Target, a RelE/ParE family toxin of a type II toxin-antitoxin system from Fastidiosibacteraceae: MRNYKIKKFASESKHISDADLKETLNYFASLDDLGKQRYSLGGSLYKLKVATDNKGKSGSSRTIIVFSDGVVCYWVHCFKKNEKENFTKRELVDFKKLSSILLSLSDSDVQTLIADKKLFEVI

Starting design, a 74-residue minibinder: QEDEEEERFFRRFRRLVDLVLFVIAAMRRASAKERRRLREIFRILIKGLLAVLDKLRPPRDKDEDEEEDEEDED

This is the structural model for those sequences.
Amino acid sequence: MRNYKIKKFASESKHISDADLKETLNYFASLDDLGKQRYSLGGSLYKLKVATDNKGKSGSSRTIIVFSDGVVCYWVHCFKKNEKENFTKRELVDFKKLSSILLSLSDSDVQTLIADKKLFEVI
Amino acid sequence: QEDEEEERFFRRFRRLVDLVLFVIAAMRRASAKERRRLREIFRILIKGLLAVLDKLRPPRDKDEDEEEDEEDED
């Protein structure tokens, strides 16, 4: 499954390693449909909590992803510690539209965006 | 005022999202010739969308320190 972060997320998530992102995504992707639904915001958006700092402390970050099972993940937002916990209703509408756009990208579109530093692969 | 600037940036993001979705829908209906042209436009718009999104920041706190200019005058 391909795994990417948009530039906005990359700027917001400098405190999160790619390994921590991958670990969280691997866990989430392993859940069955009911398990995944618990994190759903609708419109292929999910809210995930990413553990940081070698786990076990208050080192976690709340994130929003666009996810297509077995196909692709795009990391699109990272909440700061003193930020609100959820998208507003208005933000959710706009990010659901963004999710449709991201899921329509072809492999060549993605490679062009990576070359232009608008998208980054999570390795 | 700051709220108006943030609303303006958010409106720009929203309009760009809608424009990209319009282009996606147009590509589905297009001939192969028209689709190639629309894909060039789509790529430009996507880059612009992600650039606008990257500049979208949390609202500034309205509790700016407004320092009153108090001068002791004799």

The site on the target was largely helical, with hydrophobic Leu98, Ile101, Leu105 and Leu113 amid charged residues. The binder's first helix ran along target Arg90, Asp94, Lys97 and Ile101, while its second reached from target Asp109 across Leu105 and Leu113 to Lys7 and Lys8. All structures were predicted, and every judgment of binding was computed from their interfaces rather than measured. Each trial made substitutions in the incumbent, the best design up to that point.

## Trial 1

F10W + L49Y + L53S sharply decreased predicted affinity. Binder Phe10 had rested against target Arg90, Glu91 and Asp94, Leu49 against target Ile101, and Leu53 against target Lys8. The variant could not be placed reliably. Crowding by the larger rings or loss of leucine packing may have contributed, but the effects were inseparable.

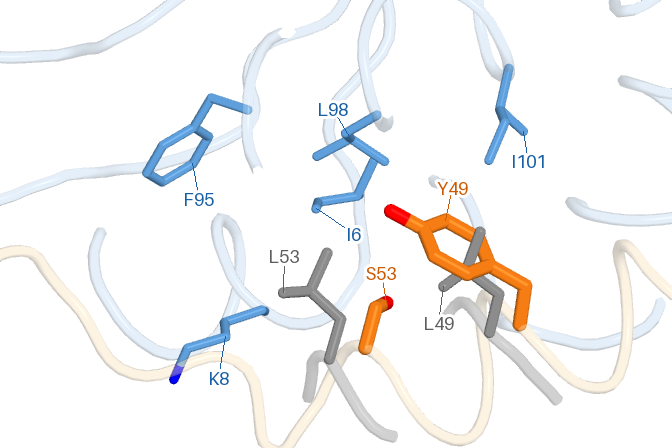
L53S and L49Y near target Ile6, Lys8, Phe95, Leu98 and Ile101, with old side chains gray, new ones orange and target residues blue. Only one of the repeated predictions is pictured each time, with dashes for its possible hydrogen bonds; the text goes by what most predictions agree on, which may be fewer bonds.

## Trial 2

F10L + A30S left predicted affinity about the same. The binder shifted, and its smaller Leu10 only grazed target Asp94, while loop position 30 made no lasting contact as alanine or serine. The packing of the binder's Phe10 ring therefore seemed dispensable.

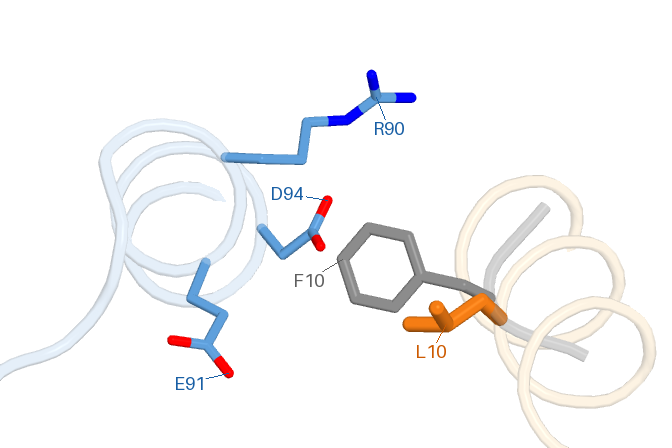
F10L beside target Arg90, Glu91 and Asp94.

## Trial 3

V17I + R39P + L53M was computed to be unfavorable. In a shifted pose, binder Ile17 added target Asp94 to its contacts, and Met53 reached target Ile6, Phe95 and Leu98. However, Pro39 gave up the salt bridge to target Asp109. Proline lacks a backbone amide hydrogen and may also have disturbed the binder's second helix, offsetting the added packing.

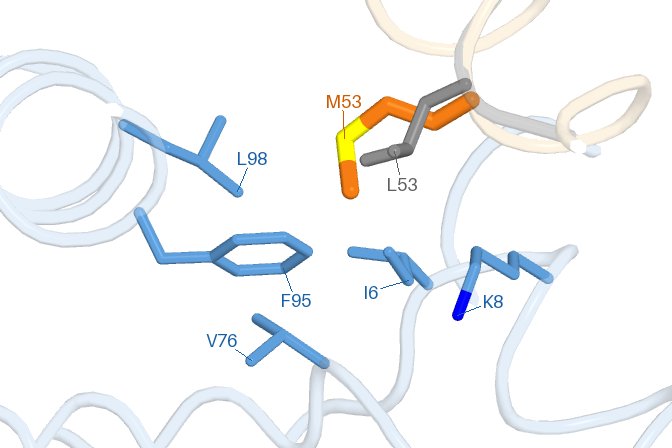
L53M among target Ile6, Lys8, Val76, Phe95 and Leu98.

## Trial 4

Predicted affinity decreased greatly with F13H + L49A + L50S. Binder Phe13 had touched target Asp94, Leu49 target Ile101, and Leu50 target Leu113 and Lys118. No dependable pose emerged. All three replacements were smaller and less hydrophobic, so together they probably stripped too much nonpolar surface from the helices.

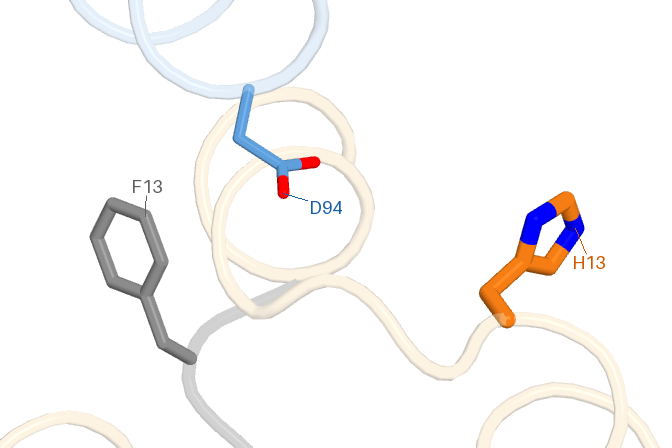
F13H near target Asp94, with the variant laid onto the incumbent's pose.

## Trial 5

F10L + L49I + L53A was computed to be strongly unfavorable, and the binder's placement became uncertain. Since F10L had been tolerated in trial 2, suspicion fell on the second helix, where branching changed beside target Ile101 and a side chain shrank beside target Lys8. Neither change was isolated, and the combination itself may have mattered.

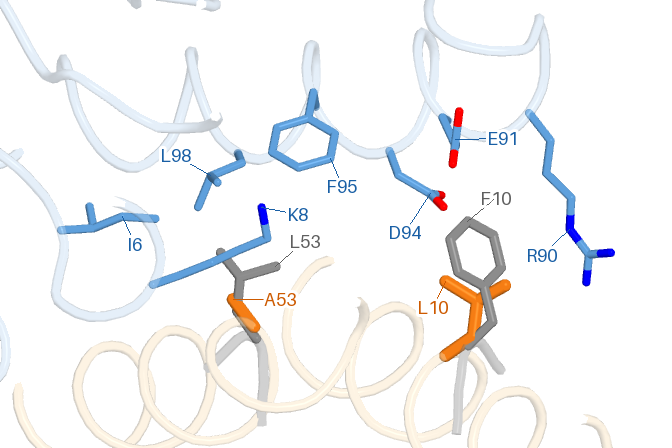
F10L and L53A with target Lys8, Arg90, Glu91, Asp94 and neighbors.

## Trial 6

With R14Q + L50Q, predicted affinity hardly changed. Binder Gln14 removed a positive charge near target Arg90 and met Lys97 instead, while Gln50 traded target Leu113 for Lys7 and kept Lys118. The binder moved, gaining contacts with target Ser104 and Thr112 but losing, among others, its salt bridge to Lys97. Gains and losses plausibly cancelled.

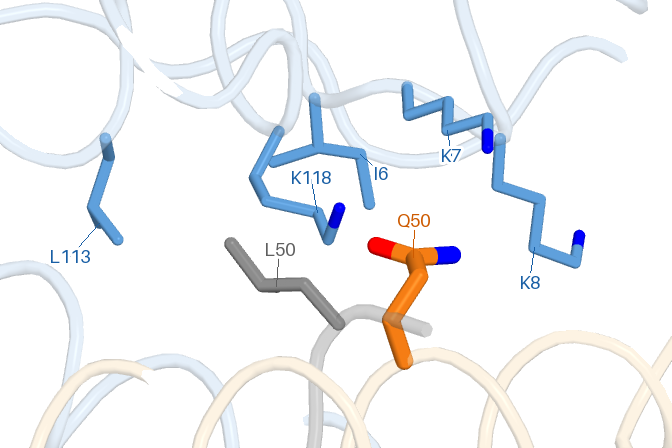
L50Q among target Ile6, Lys7, Lys8, Leu113 and Lys118.

## Trial 7

L21W + F42I brought a large decrease in predicted affinity. Binder Leu21 had lain against target Lys97 and Ile101, and Phe42 against target Leu105. Adding bulk on one helix while removing a ring from the other may have spoiled the fit over this hydrophobic patch, although there was no trustworthy pose to confirm it.

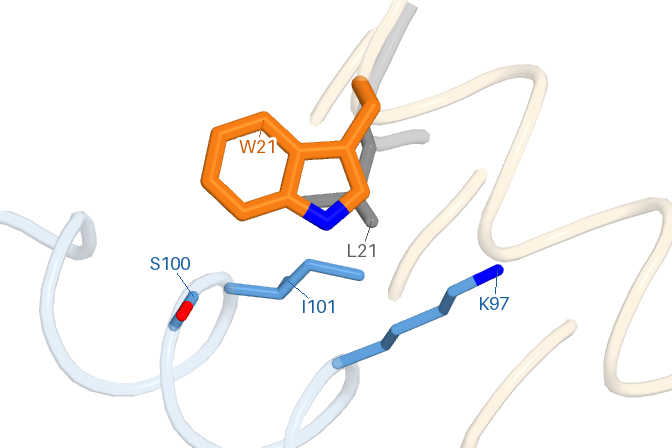
L21W beside target Lys97, Ser100 and Ile101.

## Trial 8

Predicted affinity decreased with D18N + F42W. Neutral Asn18 on the binder reduced the salt bridge with target Lys97 to a hydrogen bond. Binder Trp42 still met target Leu105, but the pose shifted and binder Ile46 lost that same partner. Weaker charge attraction or displacement by the larger ring could each have been responsible.

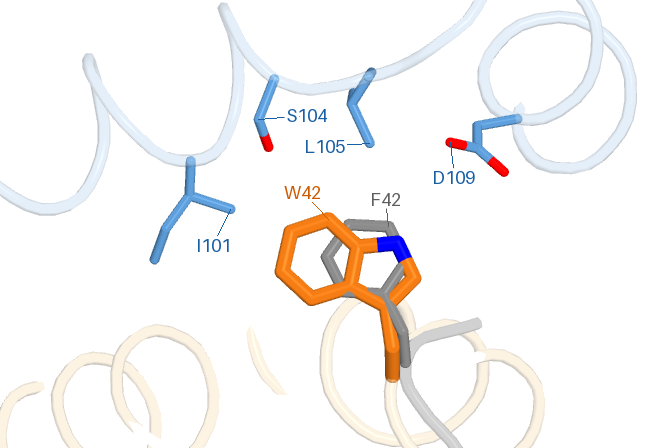
F42W near target Ile101, Ser104, Leu105 and Asp109.

## Trial 9

The computed effect of R14Y + L49F + L53D was highly unfavorable. The substitutions put rings where the binder had met target Arg90, Asp94 and Ile101, and a carboxylate where it had met target Lys8. Crowding was one possibility, but without a credible pose the contacts could not explain the result.

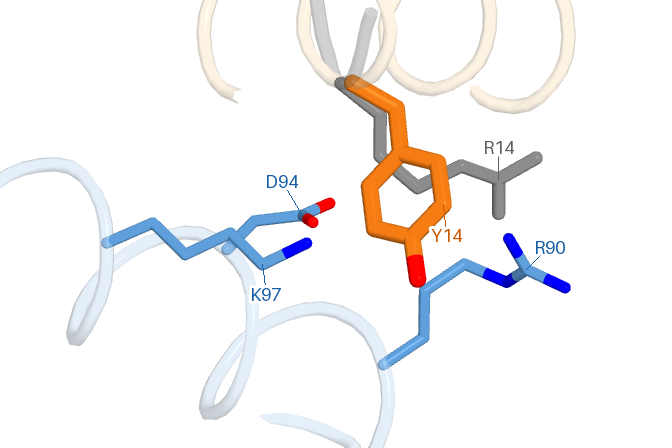
R14Y beside target Arg90, Asp94 and Lys97.

## Trial 10

L21Q + L53D was computed to be roughly neutral, so the starting design remained the incumbent. Binder Gln21 preserved the packing against target Lys97 and Ile101. Binder Asp53 approached the like charge of target Glu12, but the shifted pose offered possible compensation: binder Leu49 reached target Leu98, and Leu50 formed a backbone hydrogen bond with target Lys8. L53D alone was thus unlikely to explain trial 9.

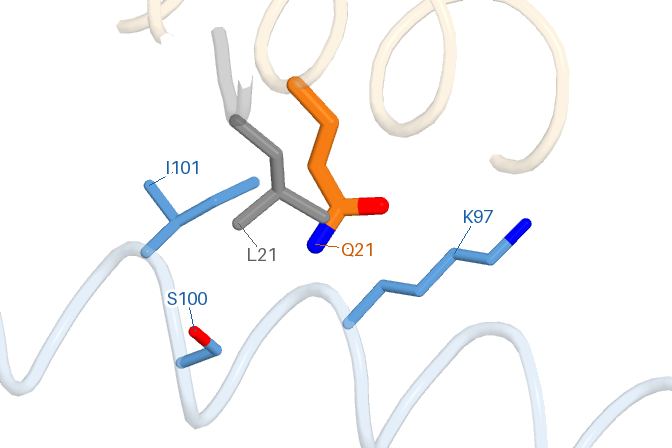
L21Q beside target Lys97, Ser100 and Ile101.

## Trial 11

V17L + D54F + R57Y increased predicted affinity, and the variant became the incumbent. As the pose adjusted, Leu17 on the binder's first helix lay against target Asp94, Lys97 and Leu98, whereas valine had met Lys97 and Ile101. Binder Phe54 retained the contact with target Lys7, offering a ring suited to lysine's long hydrocarbon stem.

In the binder's loop, Arg57 had lacked a steady partner. Tyr57 packed against target Lys8, His77 and Phe95 and hydrogen-bonded to Glu91. A ring tipped with a hydroxyl plausibly suited this mixed surface, although the gain belonged to all three substitutions together.

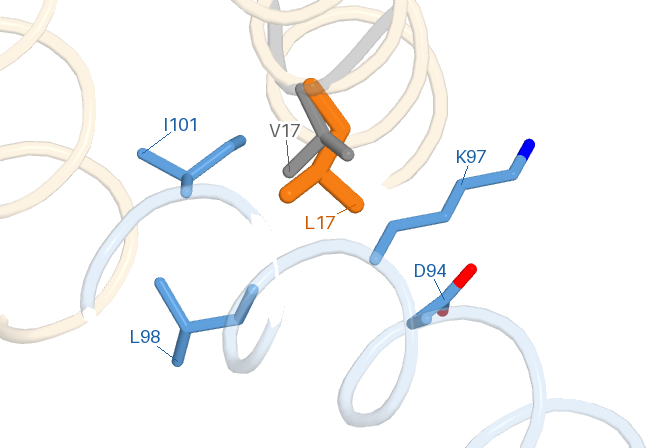
V17L among target Asp94, Lys97, Leu98 and Ile101.

## Trial 12

V20A + D61E was computed to be favorable, and both substitutions were carried forward. Binder Ala20 still touched target Ile101, which binder Leu17 and Phe42 now also reached, and binder Leu49 gained target Leu98. The smaller side chain may have let its neighbors settle closer. Loop position 61 had no persistent contact before or after, though a contribution from it could not be excluded.

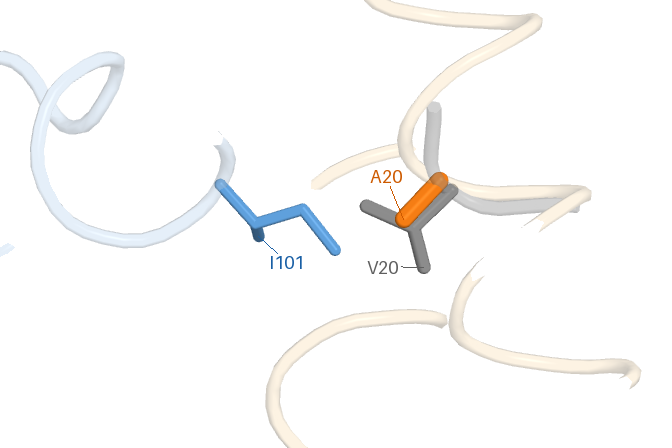
V20A beside target Ile101.

## Trial 13

D18N + L21R + I24L decreased predicted affinity relative to the new incumbent. The salt bridge to target Lys97 again became a hydrogen bond, and binder Arg21, despite bonding to target Ser100, brought positive charge beside that lysine. Binder positions 17, 24 and 49 all lost target Ile101. Poorer charge matching and looser central packing were both plausible causes.

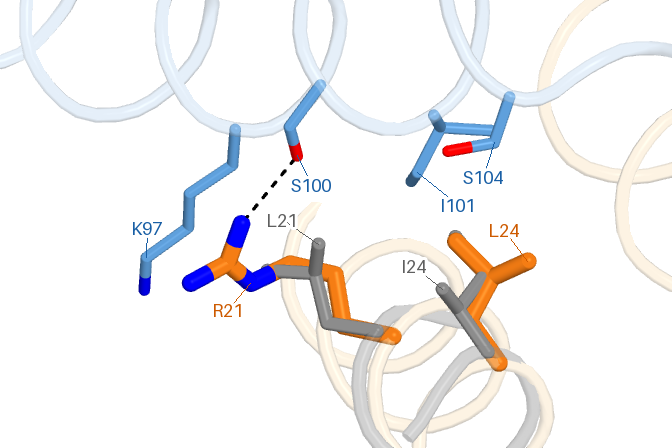
L21R and I24L near target Lys97, Ser100, Ile101 and Ser104.

## Trial 14

Predicted affinity held about level with R39I + A51Q, and the incumbent stayed. Binder Ile39 merely brushed target Asp109, forfeiting the salt bridge. Binder Gln51 reached further than alanine, hydrogen-bonding to target Lys7 and resting against Lys118. Either these contacts compensated or the bridge had contributed little.

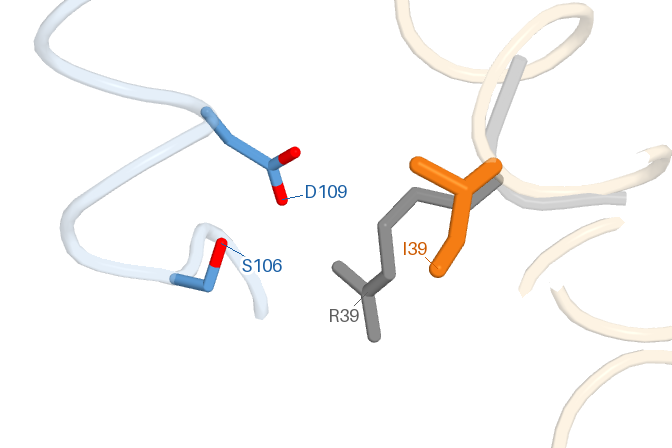
R39I near target Ser106 and Asp109.

## Trial 15

R39A + I46V made little difference to predicted affinity. In a shifted pose, binder Ala39 lost touch with target Asp109, and the shorter Val46 lost target Ile101 while keeping Leu105 and Leu113. This strengthened the inference that the binder's Arg39 bridge was dispensable, and suggested that valine preserved enough hydrophobic packing.

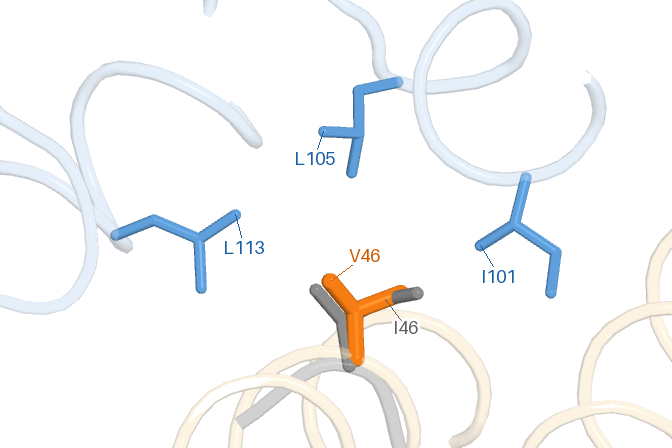
I46V among target Ile101, Leu105 and Leu113.

## Trial 16

For L17N + I24L + R60K, the computed effect was unfavorable. Binder Asn17 hydrogen-bonded to the backbone of target Asp94 but lost Leu98, and binder Leu24 again lost target Ile101. Binder Lys60 touched target Lys80, as arginine had. Placing an amide in a largely nonpolar contact may have cost more than its hydrogen bond returned, with I24L another possible contributor.

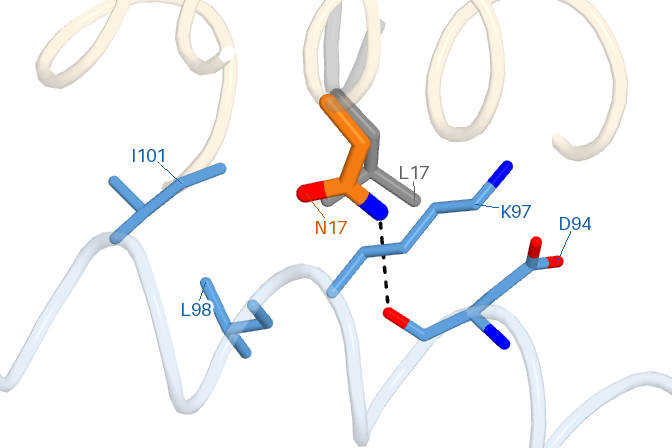
L17N among target Asp94, Lys97, Leu98 and Ile101.

## Trial 17

I46Y + L49F decreased predicted affinity steeply. Binder Ile46 had fitted against target Ile101, Leu105 and Leu113, and Leu49 against target Leu98 and Ile101. The variant had no well-defined placement, perhaps because two aromatic rings could not fit into the middle of the interface.

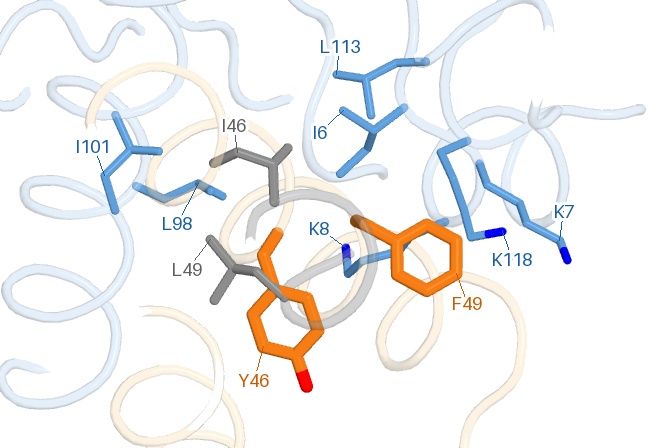
I46Y and L49F laid onto the incumbent's pose, near target Leu98, Ile101, Leu113 and neighbors.

## Trial 18

K47M + L49I + E73P left predicted affinity essentially unchanged and was not adopted. Binder Met47 kept target Asp116 and added Leu113, possibly balancing the fainter contact of Ile49 with target Leu98 and Ile101. Position 73, in the binder's tail, had no stable contact in either form. The tolerance of L49I here suggested that it had not acted alone in trial 5.

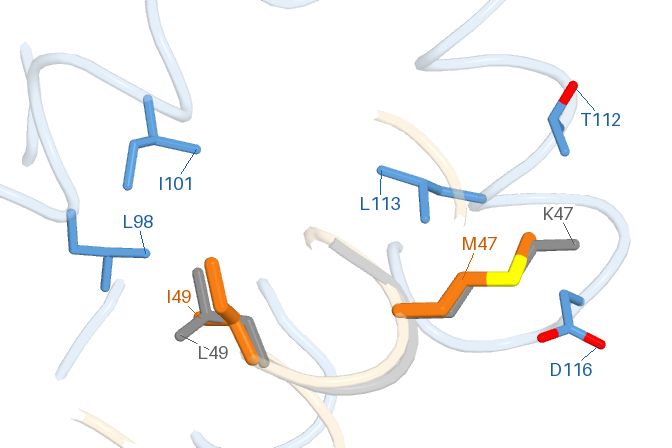
K47M and L49I near target Leu98, Ile101, Thr112, Leu113 and Asp116.

## The final design

The best design came from trial 12 and carried V17L + V20A + D54F + R57Y + D61E. Its interface was modelled with confidence, and its predicted affinity was far above that of the start.

Final sequence: QEDEEEERFFRRFRRLLDLALFVIAAMRRASAKERRRLREIFRILIKGLLAVLFKLYPPREKDEDEEEDEEDED

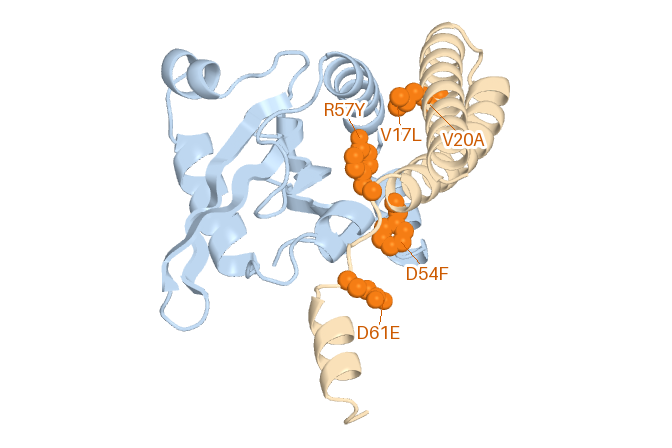
The final complex, with the target pale blue, the binder pale orange and the substituted side chains as orange spheres.

The predictions favored closely fitted hydrophobic side chains over target Leu98, Ile101, Leu105 and Leu113. The binder supplied Leu17, a small Ala20, Leu21 and Ile24 from its first helix, and Phe42, Ile46, Leu49 and Leu50 from its second. Around this center, the favored design paired binder Asp18 with target Lys97 and binder Arg43 with target Asp109. It also set aromatic Phe54 and Tyr57 against the target surface around Lys7, Lys8 and Phe95, although their benefit was seen only together with V17L.

Binder positions 10 and 39 appeared less demanding, and Gln21, Val46 and Ile49 were tolerated in the combinations tried. The predictions disfavored combinations that put larger rings at binder positions 21, 42, 46 or 49, trimmed several hydrophobic residues heavily, made position 17 polar, removed the charge of Asp18, replaced Ile24 with leucine or introduced proline into the second helix.